Target, a FAS1 domain-containing protein from Ciona intestinalis: MQRILDGDGDFTFFAPSNAAFERIPRHVRNRLFRKRQLLTRVIRFHLISGFSCSDKLQQRSYRHRTHLGGSVFTCPKKRGIFLGRKRKRLRAKVTESDIEASNGVIHAINNLLLPRKFKLLH

Starting binder, a nanobody numbered sequentially along its chain: QVQLVESGGGSVQAGGSLRLSCAASGNTPFQLNMGWFRQGPGKEREGVASIFVVVNLTYYTDSVKGRFTISQDNAKNTIYLQMNSLKPEDTAMYFCAGQGLLEGPPMNLGGANYWGRGTQVTVSS

Here is the predicted structure of the unmutated complex.
């Protein structure tokens, strides 16, 4: 992976696709669209520091601290790279990897990652 | 529904600068990935720059790297394109584009679901 990243702004973003948003319950999705601050916090849960290209993520499982706080886990499997809030509940899969940005790398995922305390953000 | 409104186009001499703005209307769904396309005379529309808002991840096509800068003001639901060292080849209609979170495939703005009406940029020798 040959990406050029500025300073300490190296980031990896697990970007939820539209399909990822379609998979969550409608009332949750509607709340996210009504409350921009809530959606922003959920999106930060998909952002980690550091340049984690797919070749790194294929090497082993990782626990990553997110920019919202808390952790997401990535785990290589035969069928691709899976991720989730808990190591035993990997509900999302990388569907497109290594999308270049000027200051990071982006991996599209097929399910939205919700922080542990999402209900408290009602 | 989604309404993206560009501004800041105009005429400038080669070597000059312009700053484009694109504001999303108050009823616009959140646009995670926004950016700029351009279409010159007799040419196909091409992507110029994009930004994942909130996380501030950016992408530039090779022909504008080092000359153009995309940025955002989340408080105003606005993105900007600062265009420096302009060349006659940059002459084009510039369109703001966005990928709504519930529309179309993400990731490249070739599949963007929301478009502005465009603003003309003309660079003369």
């Amino acid at each position: 992976m040959q990406r050029i990243l500025d300073g300490d702004g190296d980031f990896t973003f697990f970007a939820p696709s539209n399909a990822a948003f379609e998979r969550i319950p409608r009332h949750v999705r509607n709340r996210l669209f009504r409350k921009r601050q809530l959606l922003t916090r959920v999106i930060r849960f998909h952002l980690i520091s550091g340049f984690s290209c797919s070749d790194k993520l294929q090497q082993r499982s990782y626990r990553h601290r997110t920019h919202l706080g808390g952790s997401v886990f990535t785990c290589p499997k035969k069928r691709g790279i899976f991720l989730g809030r808990k190591r035993k509940r990997l509900r999302a899969k990388v569907t497109e990897s290594d999308i270049e940005a000027s200051n990071g790398v982006i991996h599209a995922i097929n399910n939205l990652l919700l922080p542990r305390k999402f209900k408290l953000l009602h | 529904q989604v309404q993206l409104v560009e501004s800041g186009g105009g005429s400038v001499q080669a070597g000059g600068s312009l700053r484009l703005s694109c504001a999303a209307s108050g009823n616009t769904p959140f646009q995670l990935n926004m950016g700029w396309f351009r279409q010159g005379p007799g040419k196909e529309r091409e992507g110029v720059a994009s930004i994942f808002v909130v996380v501030n991840l950016t992408y530039y096509t090779d022909s504008v790297k080092g000359r153009f800068t995309i940025s955002q003001d989340n408080a105003k639901n606005t993105i900007y394109l600062q265009m420096n060292s302009l060349k006659p080849e940059d002459t084009a209609m510039y369109f703001c584009a966005g990928q709504g979170l519930l529309e179309g495939p993400p990731m490249n703005l070739g599949g963007a679901n929301y478009w502005g009406r465009g603003t003309q940029v003309t660079v003369s020798s």

The site combines a hydrophobic strand surface (target F11, F13, L47, I106), helical residues (N18, F21, F33, L39, I43) and a polar loop (S102, N103). Initially the binder's CDR2 covers the strands and loop, while CDR1 and CDR3 lie mainly against the helices. All structures and outcomes here are computed from modelled interfaces, and none is measured.

## Variant 1

What follows from F30L in CDR1, V54T and L57Q in CDR2, and L101T in CDR3?

Result: Predicted affinity falls sharply, and no reliable placement emerges. Binder L57 originally lies against target F11, F13 and I106, V54 against I43, F30 against L39, and L101 against F21 and F33. Making three of these positions polar probably suits those greasy surfaces poorly.

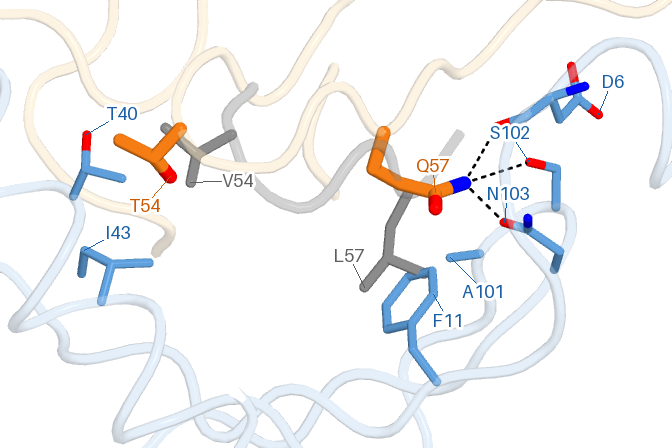
L57Q and V54T near target F11, T40 and I43, with old side chains gray, new ones orange and target residues blue. The close-ups each come from a single predicted structure, whose polar contacts are dashed; the discussion ignores those that don't recur across predictions.

## Variant 2

How does T58I in CDR2 fare with G100T, L102F and P106Y in CDR3?

Result: The modelled interaction is essentially unchanged, so the start remains the working design. In a shifted pose, binder F102 trades target R29 and F33 for P16, S17 and I43, and I58 adds side-chain contact with S102. Binder T100 and Y106 only graze the target, and G104 loses its hydrogen bond to N18. Gains and losses may cancel.

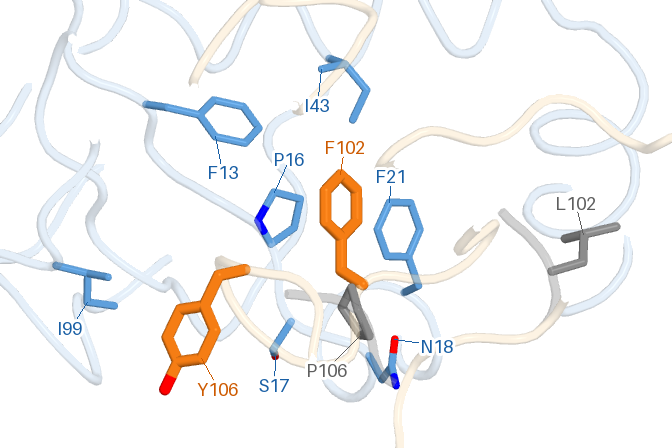
L102F and P106Y near target P16, F21 and I99, with the old binder laid onto the new pose.

## Variant 3

What about L32Y in CDR1, L57V and T58I in CDR2, and G104P in CDR3?

Result: This variant is predicted to bind better and becomes the working design. Binder L32 reached only target I43, whereas Y32 also meets F21 and F33 and hydrogen-bonds to the P16 backbone. Tyrosine plausibly suits this spot by pairing an aromatic ring with a polar tip.

The smaller V57 retains target F11, F13 and I106, I58 rests against S102, and P104 gives up glycine's bond to N18. As the pose shifts, binder F30 gains a backbone hydrogen bond with target F33, while L101 and L102 leave F21. No substitution can be credited alone.

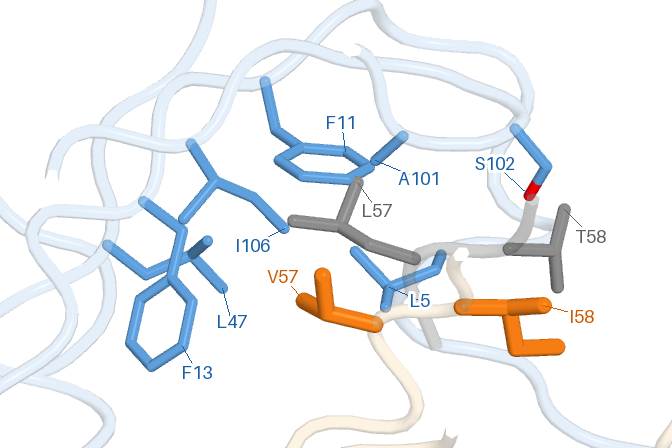
L57V and T58I beside target F11, F13, S102 and I106.

## Variant 4

What happens with Y32F in CDR1 and I58L in CDR2?

Result: The modelled interaction gets much weaker. Lacking the hydroxyl, binder F32 loses the bond to target P16 and leaves F21, F33 and I43 for L39. The pose moves, breaking binder F30's backbone bond. L58 still bonds to target S102, which suggests that the missing hydroxyl is the greater problem.

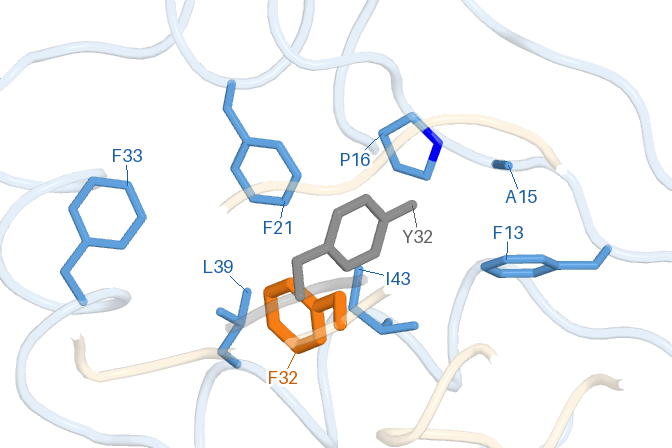
Y32F among target P16, F21, F33, L39 and I43.

## Variant 5

How do V55A and N56S in CDR2 combine with G100N and M107P in CDR3?

Result: The combination is computed to be highly unfavorable, with no dependable pose. Binder V55 sits against target F13, I43 and L47, a patch that alanine would fill less well. N56 contacts target Q2, while G100 and M107 are peripheral, though replacing glycine or adding proline could reshape CDR3.

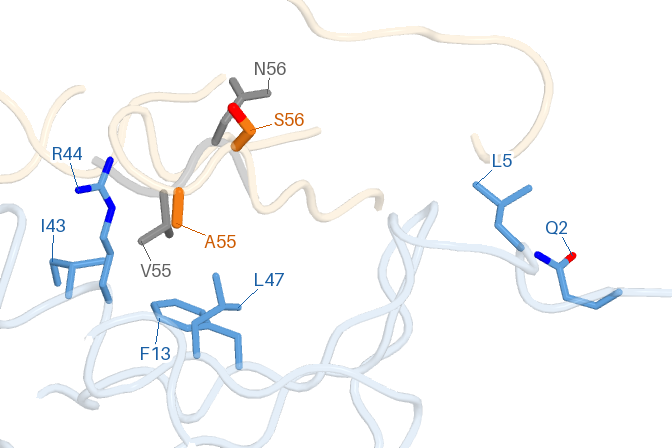
V55A and N56S near target Q2, F13, I43 and L47.

## Variant 6

What if CDR2 takes F52E, V53A, V54A and V55F?

Result: Predicted binding is far worse, and the complex cannot be modelled with confidence. Glutamate puts a charge where binder F52 meets target F13 and A15, which is probably costly. The alanines trim V54 beside target I43 and the marginal V53, while phenylalanine may crowd the space V55 occupies.

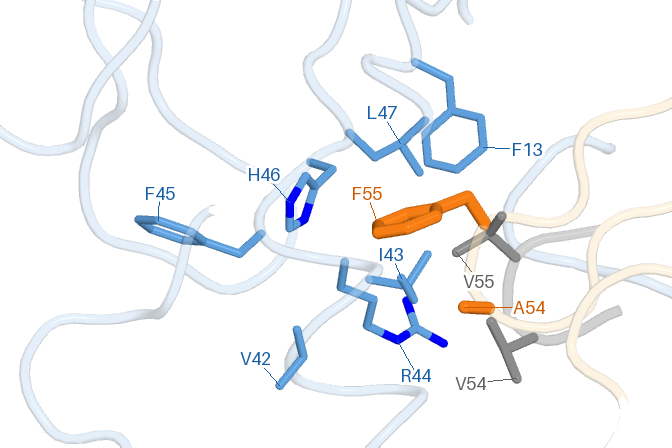
V55F and V54A near target F13, I43 and L47, with the variant laid onto the earlier pose.

## Variant 7

Where do F52V and V57L in CDR2, with L102V and P104G in CDR3, lead?

Result: The variant is far inferior by the score. Binder V52 keeps target F13 but no longer reaches A15, and L57 regains its original contacts with A101 and N103. V102 and G104 contribute little. The pose shifts, costing binder F30 its backbone bond and V55 its contact with target F13. The ring at 52 may help seat the binder, though it is not tested alone.

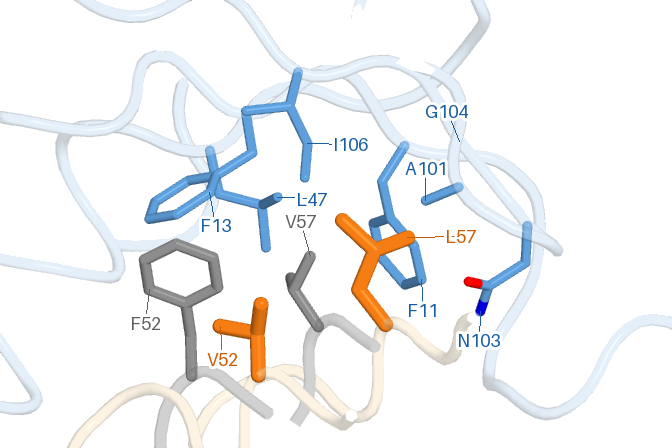
V57L and F52V near target F11, F13, A101 and I106.

## Variant 8

What comes of F52Y and V57W, both in CDR2?

Result: Predicted affinity drops steeply, with no trustworthy pose. Binder F52 and V57 share target F13, and both grow here. An added hydroxyl beside target A15, or a bulky indole among F11, F13 and I106, may not fit.

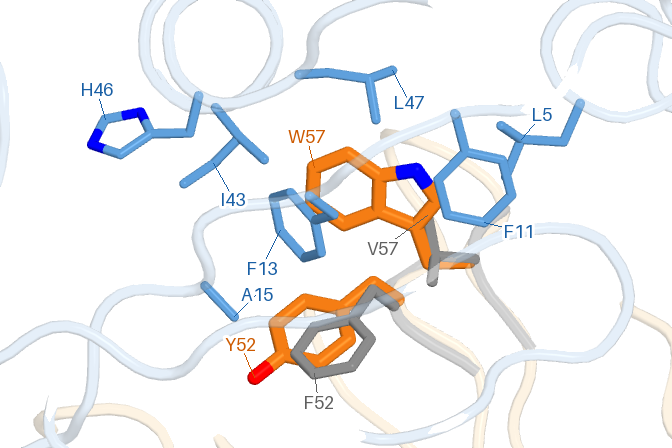
V57W and F52Y near target F11, F13 and A15, with the variant laid onto the earlier pose.

## Variant 9

How does the binder respond to F30Y in CDR1 and I58L in CDR2?

Result: Predicted binding stays about level, and the working design is retained. Binder Y30 still lies against target R36 and L39, though its backbone bond to F33 disappears. L58 loses side-chain contact with target S102 but keeps the backbone pairing. This apparent tolerance of I58L points further to Y32F as the liability in variant 4.

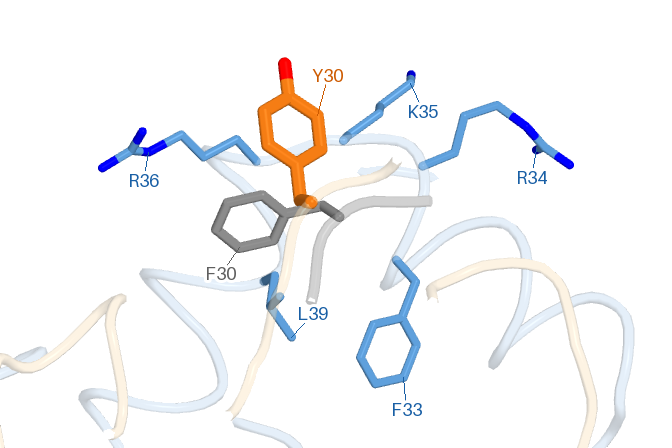
F30Y beside target F33, R36 and L39.

## Variant 10

What is the effect of N56I in CDR2 with L109M in CDR3?

Result: The pair is computed to be strongly unfavorable, and the binder's placement becomes uncertain. Binder N56 touches target Q2, and L109 has no stable partner, so contacts explain little. Asparagine can adopt turn geometries that branched isoleucine resists, so CDR2's shape may suffer.

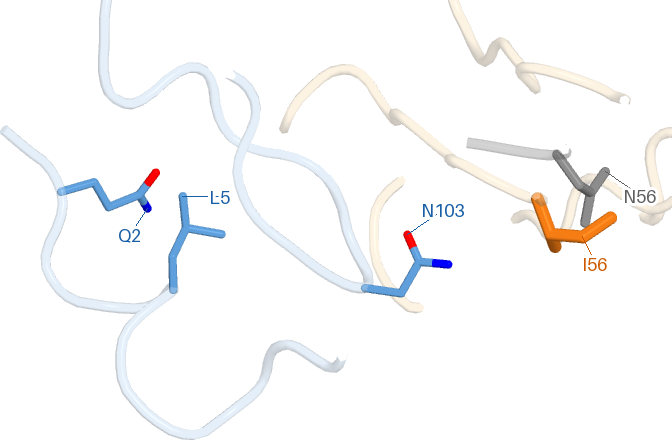
N56I near target Q2, L5 and N103.

## Variant 11

What do Y32H in CDR1, I58V and Y59D in CDR2, and L101I in CDR3 bring?

Result: The modelled interaction weakens greatly, leaving no convincing pose. Histidine is shorter and more polar than binder Y32 and may fail to reach target P16. Aspartate replaces the Y59 ring that rests on target I99. The changes to binder I58, beside target S102, and the unengaged L101 are chemically milder.

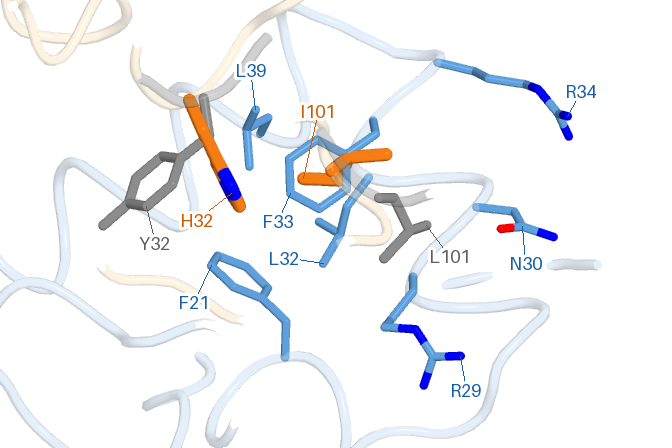
Y32H and L101I near target F21, F33 and L39, with the variant laid onto the earlier pose.

## Variant 12

How do V54S in CDR2 and L109P in CDR3 fare?

Result: Predicted affinity rises, and both substitutions enter the working design. Binder S54 keeps target T40 and I43 but releases L39, so a small polar residue appears acceptable here. P109, like the leucine before it, has no lasting contact, but may stiffen CDR3. Elsewhere, binder N77 regains a hydrogen bond to target R36, and P104 meets E96. The benefit may be indirect and cannot be assigned to either substitution.

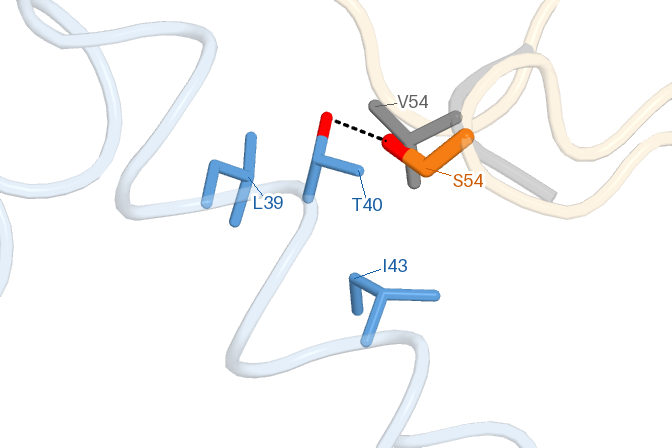
V54S beside target L39, T40 and I43.

## Variant 13

What follows from S54G, N56Y and V57H in CDR2, with G111R in CDR3?

Result: This variant is predicted to bind much worse and finds no reliable pose. Histidine brings polarity to binder V57's hydrophobic seat on target F11, F13 and I106. Glycine removes the side chain facing target T40 and I43, and tyrosine adds bulk near N103. Arginine may disturb binder G111's backbone bond to target N18.

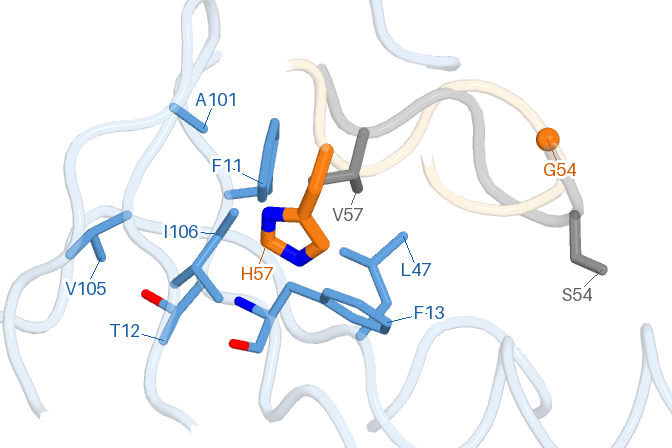
V57H and S54G, with target F11, F13 and I106 drawn and the variant laid onto the earlier pose.

## Variant 14

What about F30R in CDR1 with S54L, V55A and I58T in CDR2?

Result: By the score it is greatly inferior, and its placement is unresolved. Binder F30 lies along target R34, K35 and R36, which would likely repel arginine. V55A again shrinks a hydrophobic contact, leucine may crowd target T40 and I43, and threonine offers S102 less nonpolar surface.

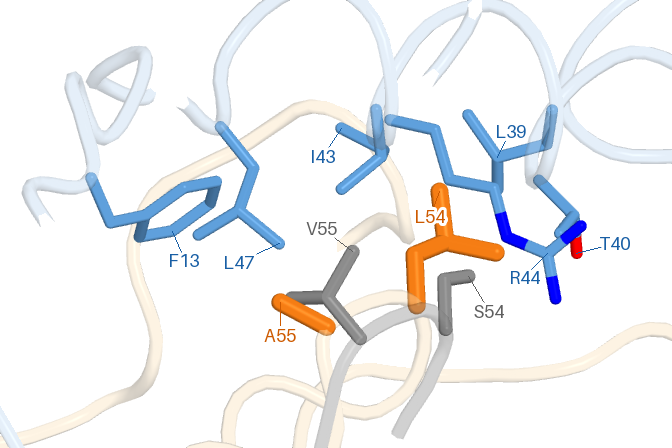
V55A and S54L near target F13, T40, I43 and L47, with the variant laid onto the earlier pose.

## Variant 15

What happens with Y32M in CDR1, I58L in CDR2, and Q99Y and L102W in CDR3?

Result: Predicted affinity falls a long way. Binder M32 retains target F21, F33 and I43 but cannot bond to P16. The formerly marginal position 102 now reaches target F13, A15 and I106 as tryptophan. Binder L58 keeps its backbone bonds, Y99 finds no partner, and the shifted pose breaks G111's bond to target N18. The new hydrophobic contacts apparently do not offset the losses.

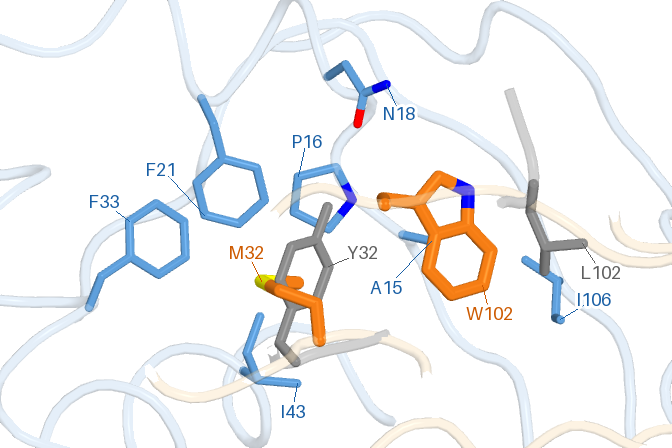
Y32M and L102W among target P16, F21, F33 and I106.

## What the target wants

The best design is variant 12, carrying L32Y, V54S, L57V, T58I, G104P and L109P. It is predicted to bind far better than the start, with a confidently modelled interface.

Its sequence: QVQLVESGGGSVQAGGSLRLSCAASGNTPFQYNMGWFRQGPGKEREGVASIFVSVNVIYYTDSVKGRFTISQDNAKNTIYLQMNSLKPEDTAMYFCAGQGLLEPPPMNPGGANYWGRGTQVTVSS

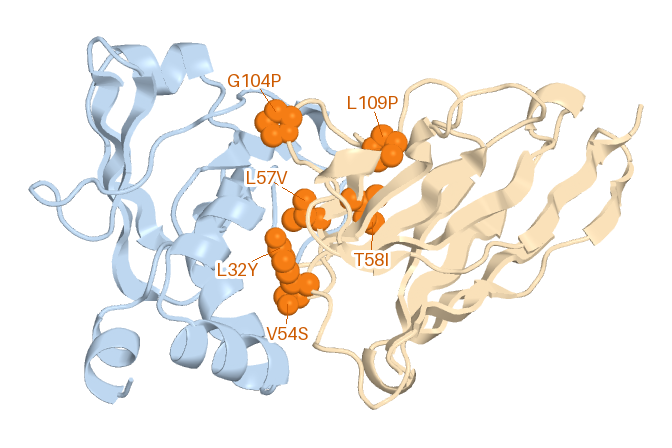
The final complex, with the target pale blue, the binder pale orange and side chains that differ from the start as orange spheres.

The predictions favor tyrosine at binder position 32, its ring against target F21, F33 and I43 and its hydroxyl bonded to the P16 backbone. They favor F52 with compact hydrophobic residues at 55 and 57 to cover the patch around target F13. Serine suits binder 54, and isoleucine or leucine suits 58, whose backbone pairs with target S102. An aromatic residue at binder 30 fits beside target R36. Around this core, binder E103 and G111 bond to target N18, K65 forms a salt bridge with E100, and N77 bonds to R36.

The predictions argue against replacing binder Y32 or N56, putting charge or extra bulk against the F13 patch, shrinking V55, or facing target R34 to R36 with positive charge. Every substitution is tested in company, so these preferences remain inferences.